# Reading a nanobody interface on an AraC-type arabinose-binding/dimerisation domain

The surface in question has two parts: a loop near the target's amino-terminal end that is rich in acidic residues, and a helical carboxy-terminal stretch that offers greasy side chains. The target is an AraC-type arabinose-binding/dimerisation domain-containing protein from Actinomycetes, and the binder is a nanobody that lies across both parts. All structures and outcomes below were computed: the effect of each change was inferred from how a structure prediction model judged the interface, and nothing was measured. Whether any of these designs really binds is unknown.

Target sequence: MARISPDTPELVDEGIVEVRTAELGGYTVDFLTIKQQFDMSDMLRGLPGDQCHCPHWGVVTRGAMTVRYADHEETARTGDVYYMPPGHVPAFEVGTQLIMFSPTEDVQATDEAIKRNLAALQGA

Starting nanobody: DVQLQASGGGSVQAGGSLRLSCVASQNVSTFFSVGWYRQVPGSQRERVALIFFNEKHYAGSVEGRFTISRDNAKNSIYLQMNNLKPEDSAVYYCRASFRKEYWGQGTQVTVSS

Numbering runs sequentially along each chain, so it won't match standard antibody schemes. The acidic loop includes target Glu10, Asp13 and Glu14, with Asp30 on a nearby strand. The helical side includes target Asp111, Ile114, Leu118 and Gln122, with Met43 close by. The starting nanobody is the first parent, and a variant replaced the parent only if it was predicted to bind better.

## 1. F32M and E101N

The binding call for F32M with E101N was a predicted gain, so this variant became the parent. In CDR1, Phe32 had touched target Met43, Ile114 and Leu118; Met32 kept Met43 and Leu118. In CDR3, Glu101 had sat near target Glu10, a like charge. Asn101 instead hydrogen-bonded to Glu10 and to the backbone of Leu11. Removing that repulsion probably helped, but the two changes were not separated.

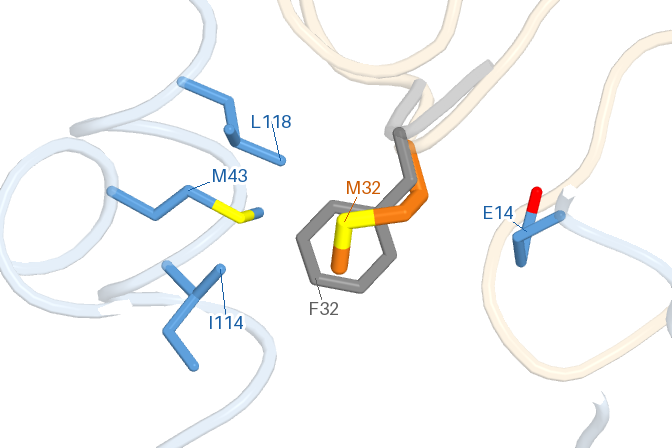
Close-up of F32M, with the old side chain in gray, the new one in orange and target residues Glu14, Met43, Ile114 and Leu118 in blue. Each close-up shows one of several predicted models, with close polar atoms joined by dashes; the text counts only contacts that most of the models share.

## 2. F53A and R99L

Given F53A and R99L together, the model expected diminished binding, and the parent stayed. Phe53 in CDR2 had covered target Asp42, Met43, Leu118, Leu121 and Gln122; Ala53 kept only a backbone hydrogen bond to Gln122. Arg99 in CDR3 had formed salt bridges with target Asp30 and Asp111, whereas Leu99 had just a backbone hydrogen bond to Glu14. A neutral leucine cannot pair with two aspartates, which is a likely part of the loss.

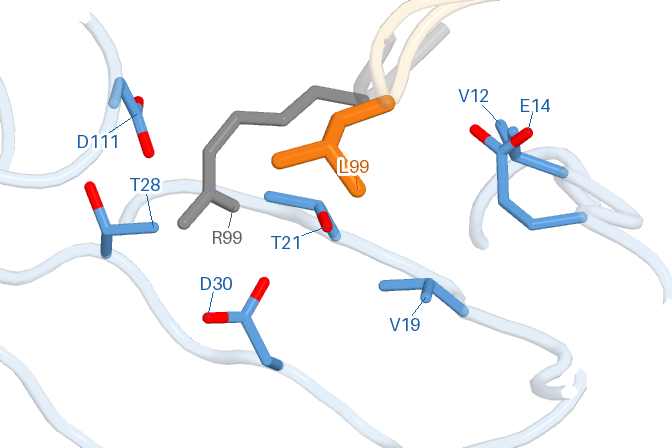
Close-up of R99L near target residues Glu14, Asp30 and Asp111.

## 3. L50Y and S97T

L50Y and S97T, placed in the parent, were predicted to leave binding about where it was, so the parent was kept. Tyr50, in CDR2, still lay against target Glu14 and added a side-chain hydrogen bond to its backbone. Thr97, in CDR3, kept the hydrogen bond Ser97 had made to Glu14 and also touched Val12. Elsewhere, binder Met32 lost Leu118 and binder Arg95 lost a salt bridge with Glu14, so gains and losses may have cancelled.

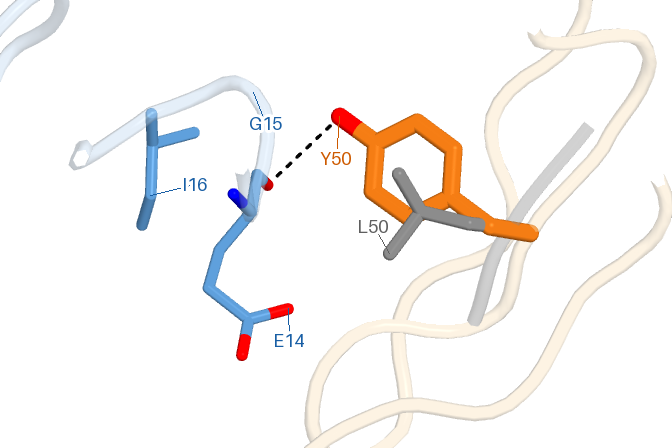
Close-up of L50Y beside target residues Glu14, Gly15 and Ile16.

## 4. F53W and N101R

With F53W and N101R, the binder was likely looser than the parent by the model's prediction, and the parent stayed. The changed positions don't explain it. Trp53 kept most of Phe53's contacts and reached target Asn117, while Arg101 gained a salt bridge with Glu10 and kept its bond to the Leu11 backbone. The visible cost lay in CDR1, where binder Ser29 and Phe31 lost their backbone hydrogen bonds to the target's Ala119 and Gln122. The larger side chains may have shifted that loop.

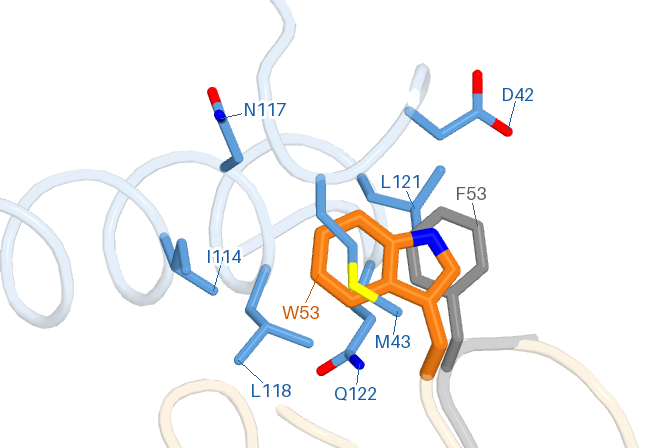
Close-up of F53W among target residues Asp42, Met43, Asn117, Leu118 and Leu121.

## 5. F31Y and F53Y

F31Y plus F53Y, predicted call: no real difference, so the parent was retained. Phe31 in CDR1 had made a backbone hydrogen bond to target Gln122; Tyr31 only grazed Leu118 and Gln122. Tyr53 still covered Asp42, Met43, Leu118 and Leu121, and its side chain gained a hydrogen bond to the Met43 backbone. Tyrosine keeps the aromatic ring, which probably let it stand in for phenylalanine at position 53.

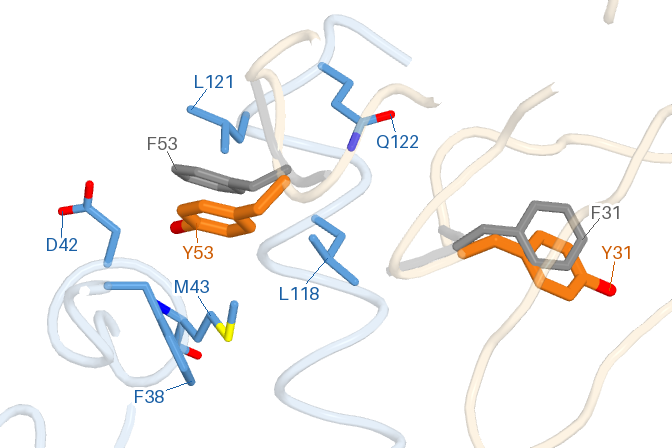
Close-up of F53Y and F31Y with target residues Met43, Leu118, Leu121 and Gln122.

## 6. F31K and S33E

The binding call for F31K with S33E was a large predicted loss, and the parent was unchanged. Both positions are in CDR1. In the parent, Phe31 made a backbone hydrogen bond to target Gln122, and Ser33 hydrogen-bonded to Glu14. The model could not place the variant reliably, so it has no new contacts worth interpreting. One plausible factor is charge: Glu33 would bring a negative side chain to a patch already holding target Asp13 and Glu14.

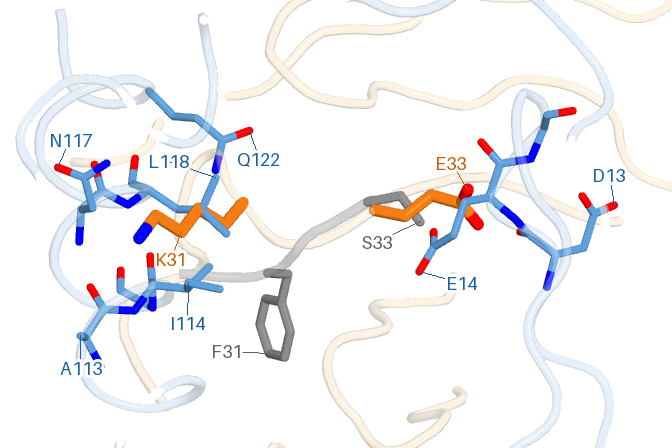
Close-up of F31K and S33E laid onto the earlier design's pose, with target residues Asp13, Glu14, Leu118 and Gln122.

## 7. F98D and R99E

Given F98D and R99E, the model expected diminished binding, so the parent stayed. Phe98 in CDR3 had rested against target Asp111, Ile114, Lys115 and Leu118; Asp98 made only slight contact with Val12. Next to it, Arg99 had paired with Asp30 and Asp111, but Glu99 merely brushed Val12 and Thr21. Reversing the charge opposite two aspartates would turn attraction into repulsion, a reasonable explanation for part of the loss.

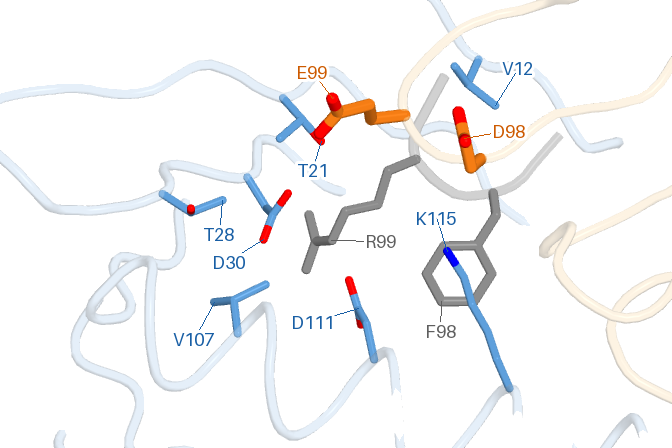
Close-up of R99E and F98D near target residues Val12, Asp30, Asp111 and Lys115.

## 8. S29A and H57E

S29A and H57E, placed in the parent, were predicted to shift binding favorably, and this variant became the new parent. In CDR1, Ala29 kept Ser29's backbone hydrogen bonds to target Ala119 and Gln122 and lay against both residues. In CDR2, His57 had made only light contact with Ile16 and Gln36, whereas Glu57 formed a salt bridge with target Lys35, despite sitting near the like-charged Asp13. That new charge pair is a plausible source of the gain, though S29A was never tested apart from it.

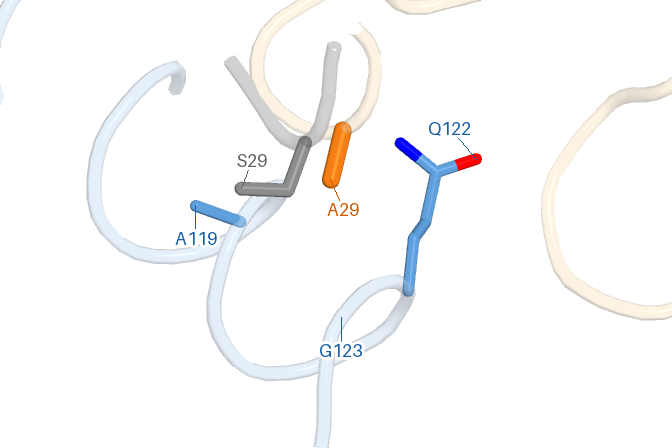
Close-up of S29A with target residues Ala119, Gln122 and Gly123.

## 9. R95N and S97Y

With R95N and S97Y, the binder was likely much looser than the parent, according to the prediction, and the parent held. Both residues are in CDR3. Arg95's side chain had hydrogen-bonded to the backbone of target Asp13, while Asn95 made no lasting contact. Tyr97 gave up Ser97's hydrogen bond to Glu14 and leaned on Val12 instead. Asparagine is shorter and uncharged, so it probably could not replace arginine beside this acidic loop.

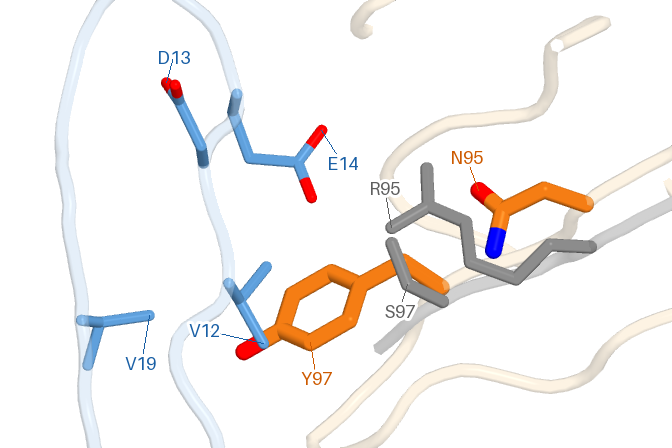
Close-up of S97Y and R95N near target residues Val12, Asp13 and Glu14.

## 10. M32R and N101I

M32R plus N101I, predicted call: much worse, so the parent stayed. Met32 had touched target Glu14, Met43 and Leu118; Arg32 kept only Glu14. Ile101 still met Val12 but lost Asn101's hydrogen bonds to Glu10 and the Leu11 backbone, which a hydrocarbon side chain cannot make. Binder Ala29 and Phe31 also lost their backbone hydrogen bonds to the target helix, so the damage spread beyond the two changes.

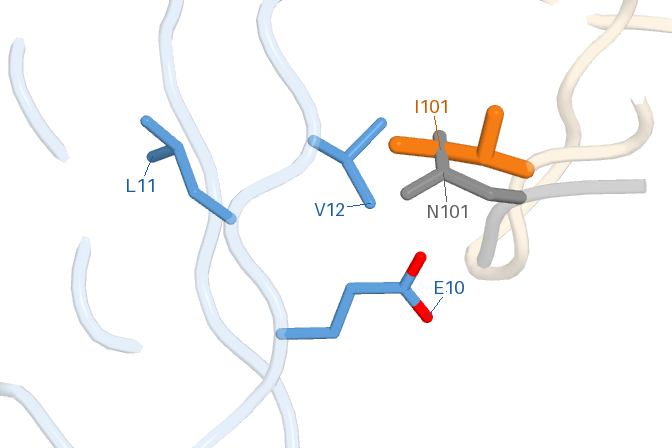
Close-up of N101I with target residues Glu10, Leu11 and Val12.

## 11. N27Q and F98Y

The binding call for N27Q with F98Y was no predicted change of note, and the parent was kept. Residue 27 in CDR1 only skimmed target Ala119 before and after. Tyr98 held all of Phe98's contacts, with Asp111, Ile114, Lys115 and Leu118, and added a hydrogen bond to Asp111. Binder Arg99, however, lost its salt bridge with that same aspartate, which may have offset the new bond.

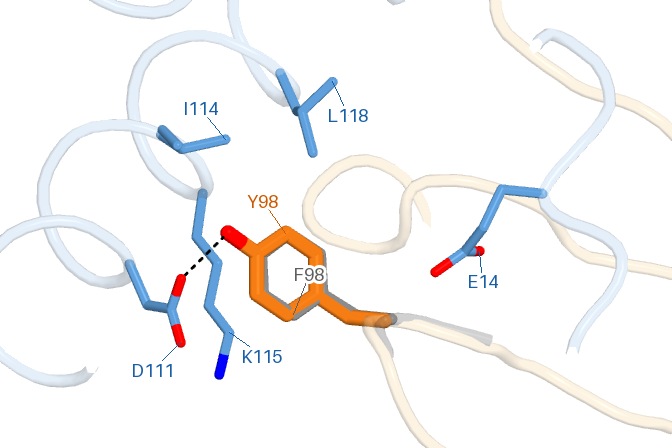
Close-up of F98Y among target residues Asp111, Ile114, Lys115 and Leu118.

## 12. T30F and F52N

Given T30F and F52N, the model expected diminished binding, and the parent remained. Thr30 in CDR1 had barely met the target; Phe30 lay against Lys115 and Ala119. Phe52 in CDR2 had covered Gly15, Ile16 and Gln36, but Asn52 touched only Glu14 and Gly15. Losing a greasy partner for Ile16 probably hurt, though T30F may have contributed.

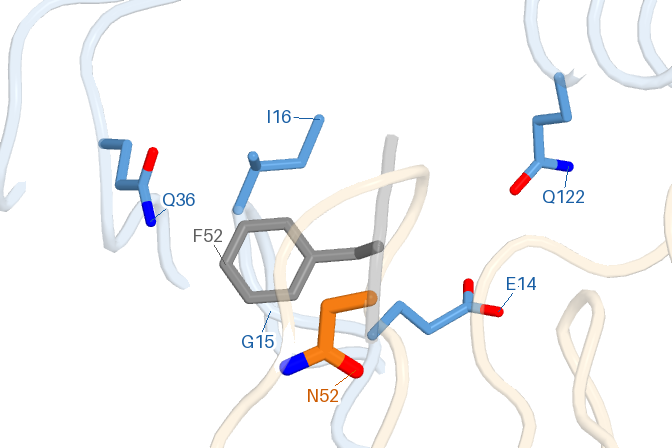
Close-up of F52N beside target residues Glu14, Gly15, Ile16 and Gln36.

## 13. F53D and K100E

F53D and K100E, placed in the parent, were predicted to leave binding roughly where it was, so the parent stayed. Asp53 lost Phe53's contacts with target Ile16, Met43 and Leu118 but kept the backbone hydrogen bond to Gln122. Residue 100 in CDR3 only grazed Val12 either way. The contacts don't explain why losing so much greasy surface cost so little. The surviving backbone bond, which doesn't depend on side-chain type, may be part of it.

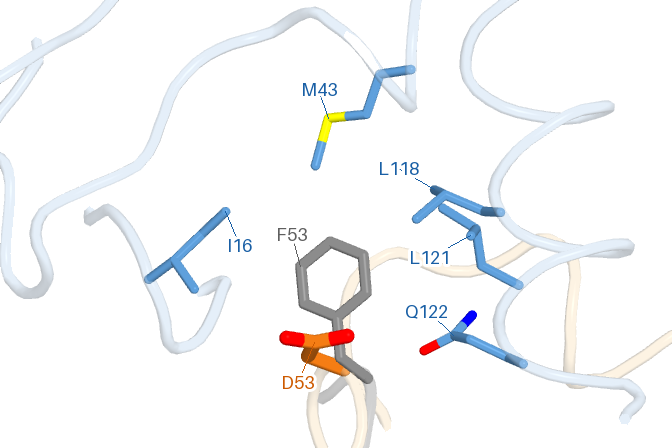
Close-up of F53D near target residues Ile16, Met43, Leu118 and Gln122.

## 14. M32H and L50R

With M32H and L50R, the binder was likely looser than the parent, as predicted, and the parent was kept. His32 hydrogen-bonded to target Glu14 and still met Leu118 but lost Met43. Arg50 gained a salt bridge with Glu14 and a hydrogen bond to its backbone. Meanwhile, Arg47 in the binder's framework lost its salt bridge with Asp13. A second arginine nearby may simply have traded one charge pair for another.

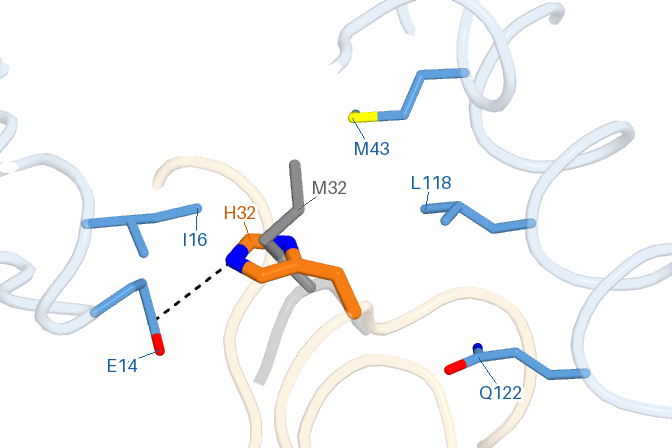
Close-up of M32H with target residues Glu14, Met43 and Leu118.

## 15. A29L and M32F

A29L plus M32F, predicted call: worse, leaving the parent in place. The contacts give no clear reason. Leu29 kept every contact of Ala29, and Phe32 touched target Glu14, Ile16, Met43, Ile114 and Leu118, more than Met32 had. The recorded losses were small: binder Leu50 no longer met Asp13, and framework Asn72 lost a hydrogen bond to the Gln122 backbone. More contacts did not mean better predicted binding.

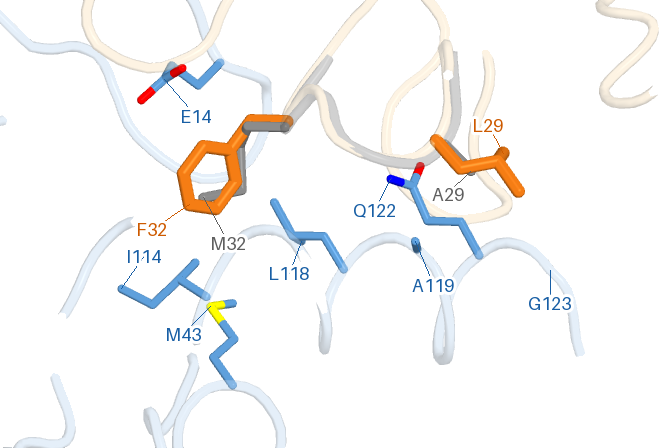
Close-up of M32F and A29L near target residues Met43, Ile114, Leu118, Ala119 and Gln122.

## 16. T30S and S97R

The binding call for T30S with S97R was a large predicted loss, and the parent stayed. Ser30 sat against target Lys115, a modest shift. Arg97 replaced Ser97's hydrogen bond to Glu14 with a salt bridge and touched Val12. Yet binder Met32 lost Glu14 and Leu118, and Ala29 lost its backbone bond to Ala119. Arginine is far bulkier than serine, so it may have disturbed its surroundings more than its charge helped.

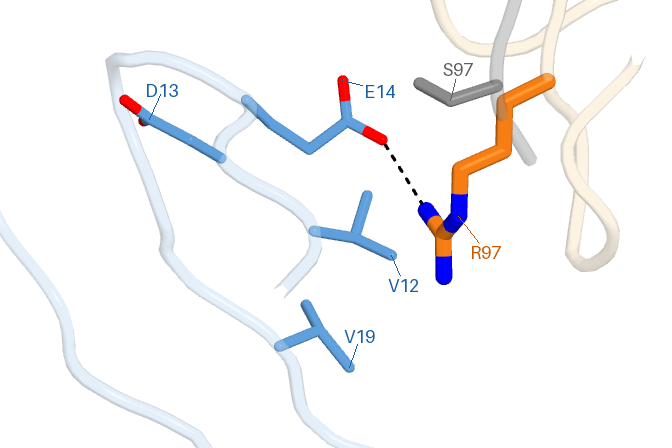
Close-up of S97R with target residues Val12, Asp13 and Glu14.

## 17. M32N and R99H

Given M32N and R99H, the model expected strongly diminished binding, so the parent was retained. Asn32 turned to target Asp13 and lost Glu14, Met43 and Leu118. His99 kept a hydrogen bond to Asp111 but lost both of Arg99's salt bridges, with Asp30 and Asp111. Histidine is a weaker, less dependable positive charge than arginine, which probably contributed.

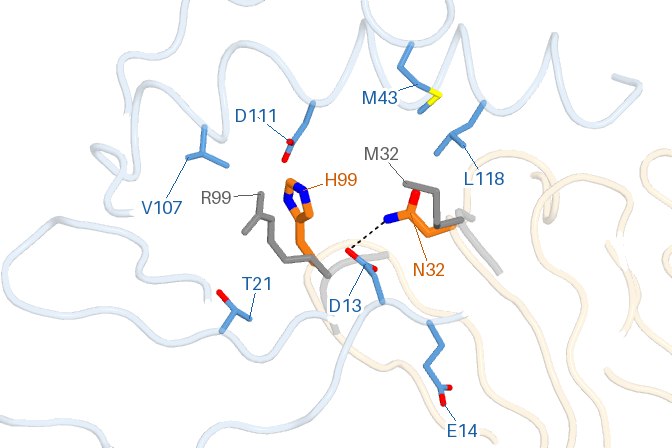
Close-up of R99H and M32N near target residues Asp13, Met43, Asp111 and Leu118.

## 18. A29G and S33K

A29G and S33K, placed in the parent, were predicted to shift binding unfavorably, and the parent stayed. Gly29 kept both backbone hydrogen bonds but lost Ala29's side-chain contact with target Ala119 and Gln122. Lys33 formed a salt bridge with Asp13, while binder Arg47 lost its own. Two positive side chains competing for one aspartate would bring little net benefit.

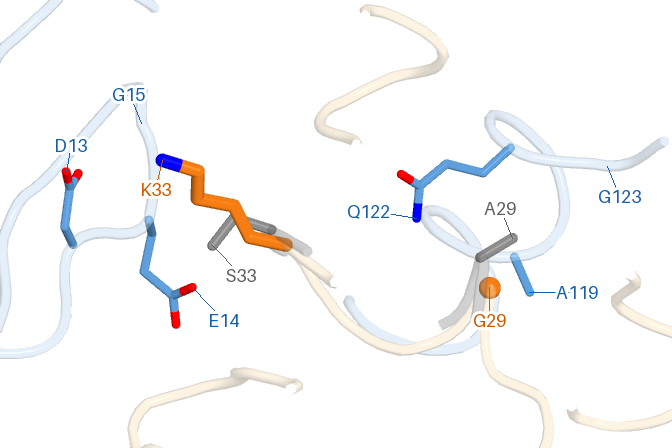
Close-up of A29G and S33K with target residues Asp13, Glu14, Ala119 and Gln122.

## The best design

The best design overall was the variant from the eighth trial, which carries S29A, F32M, H57E and E101N. It was predicted to bind far better than the starting nanobody.

Final nanobody: DVQLQASGGGSVQAGGSLRLSCVASQNVATFMSVGWYRQVPGSQRERVALIFFNEKEYAGSVEGRFTISRDNAKNSIYLQMNNLKPEDSAVYYCRASFRKNYWGQGTQVTVSS

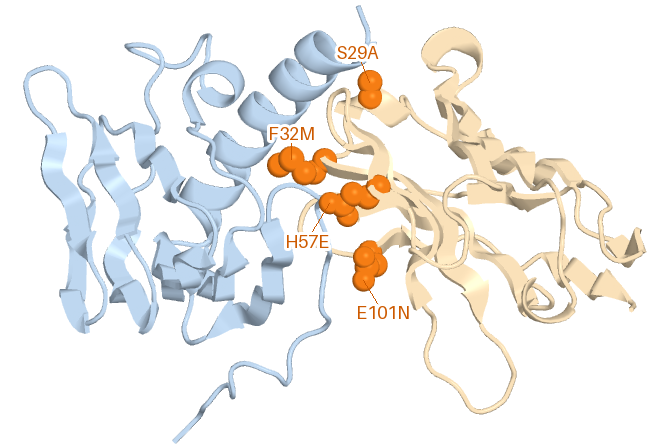
The whole final complex, with the target in pale blue, the binder in pale orange and the side chains that differ from the start as orange spheres.

## What this target wants from a binder

Most changes came in pairs, so these are leanings in the predictions, not isolated effects.

Facing the acidic residues, the predictions favor arginine at 99, opposite target Asp30 and Asp111: leucine, glutamate and histidine all appeared in losing pairs. Arg95 also looks worth keeping, on the evidence of one pair. Extra positive charge is no sure improvement, since arginine at 50, 97 or 101 and lysine at 33 each came with a loss. Position 97 favors a small hydroxyl side chain, serine or threonine, and position 33 favors serine. Asparagine suits 101, beside Glu10, and glutamate suits 57, where it can reach Lys35.

Facing the helical side, the predictions favor an aromatic at 98, either phenylalanine or tyrosine, and methionine at 32, where arginine, asparagine, histidine and phenylalanine all sat in losing pairs. Alanine looks best at 29, with glycine and leucine both in weaker variants. Phe52 seems useful against Ile16. Position 53 is more forgiving: tyrosine and even aspartate were tolerated, though alanine and tryptophan appeared in losing pairs.

What to avoid is acidic side chains facing the target's own acids, bulk at 97, and judging a change by its new contacts alone.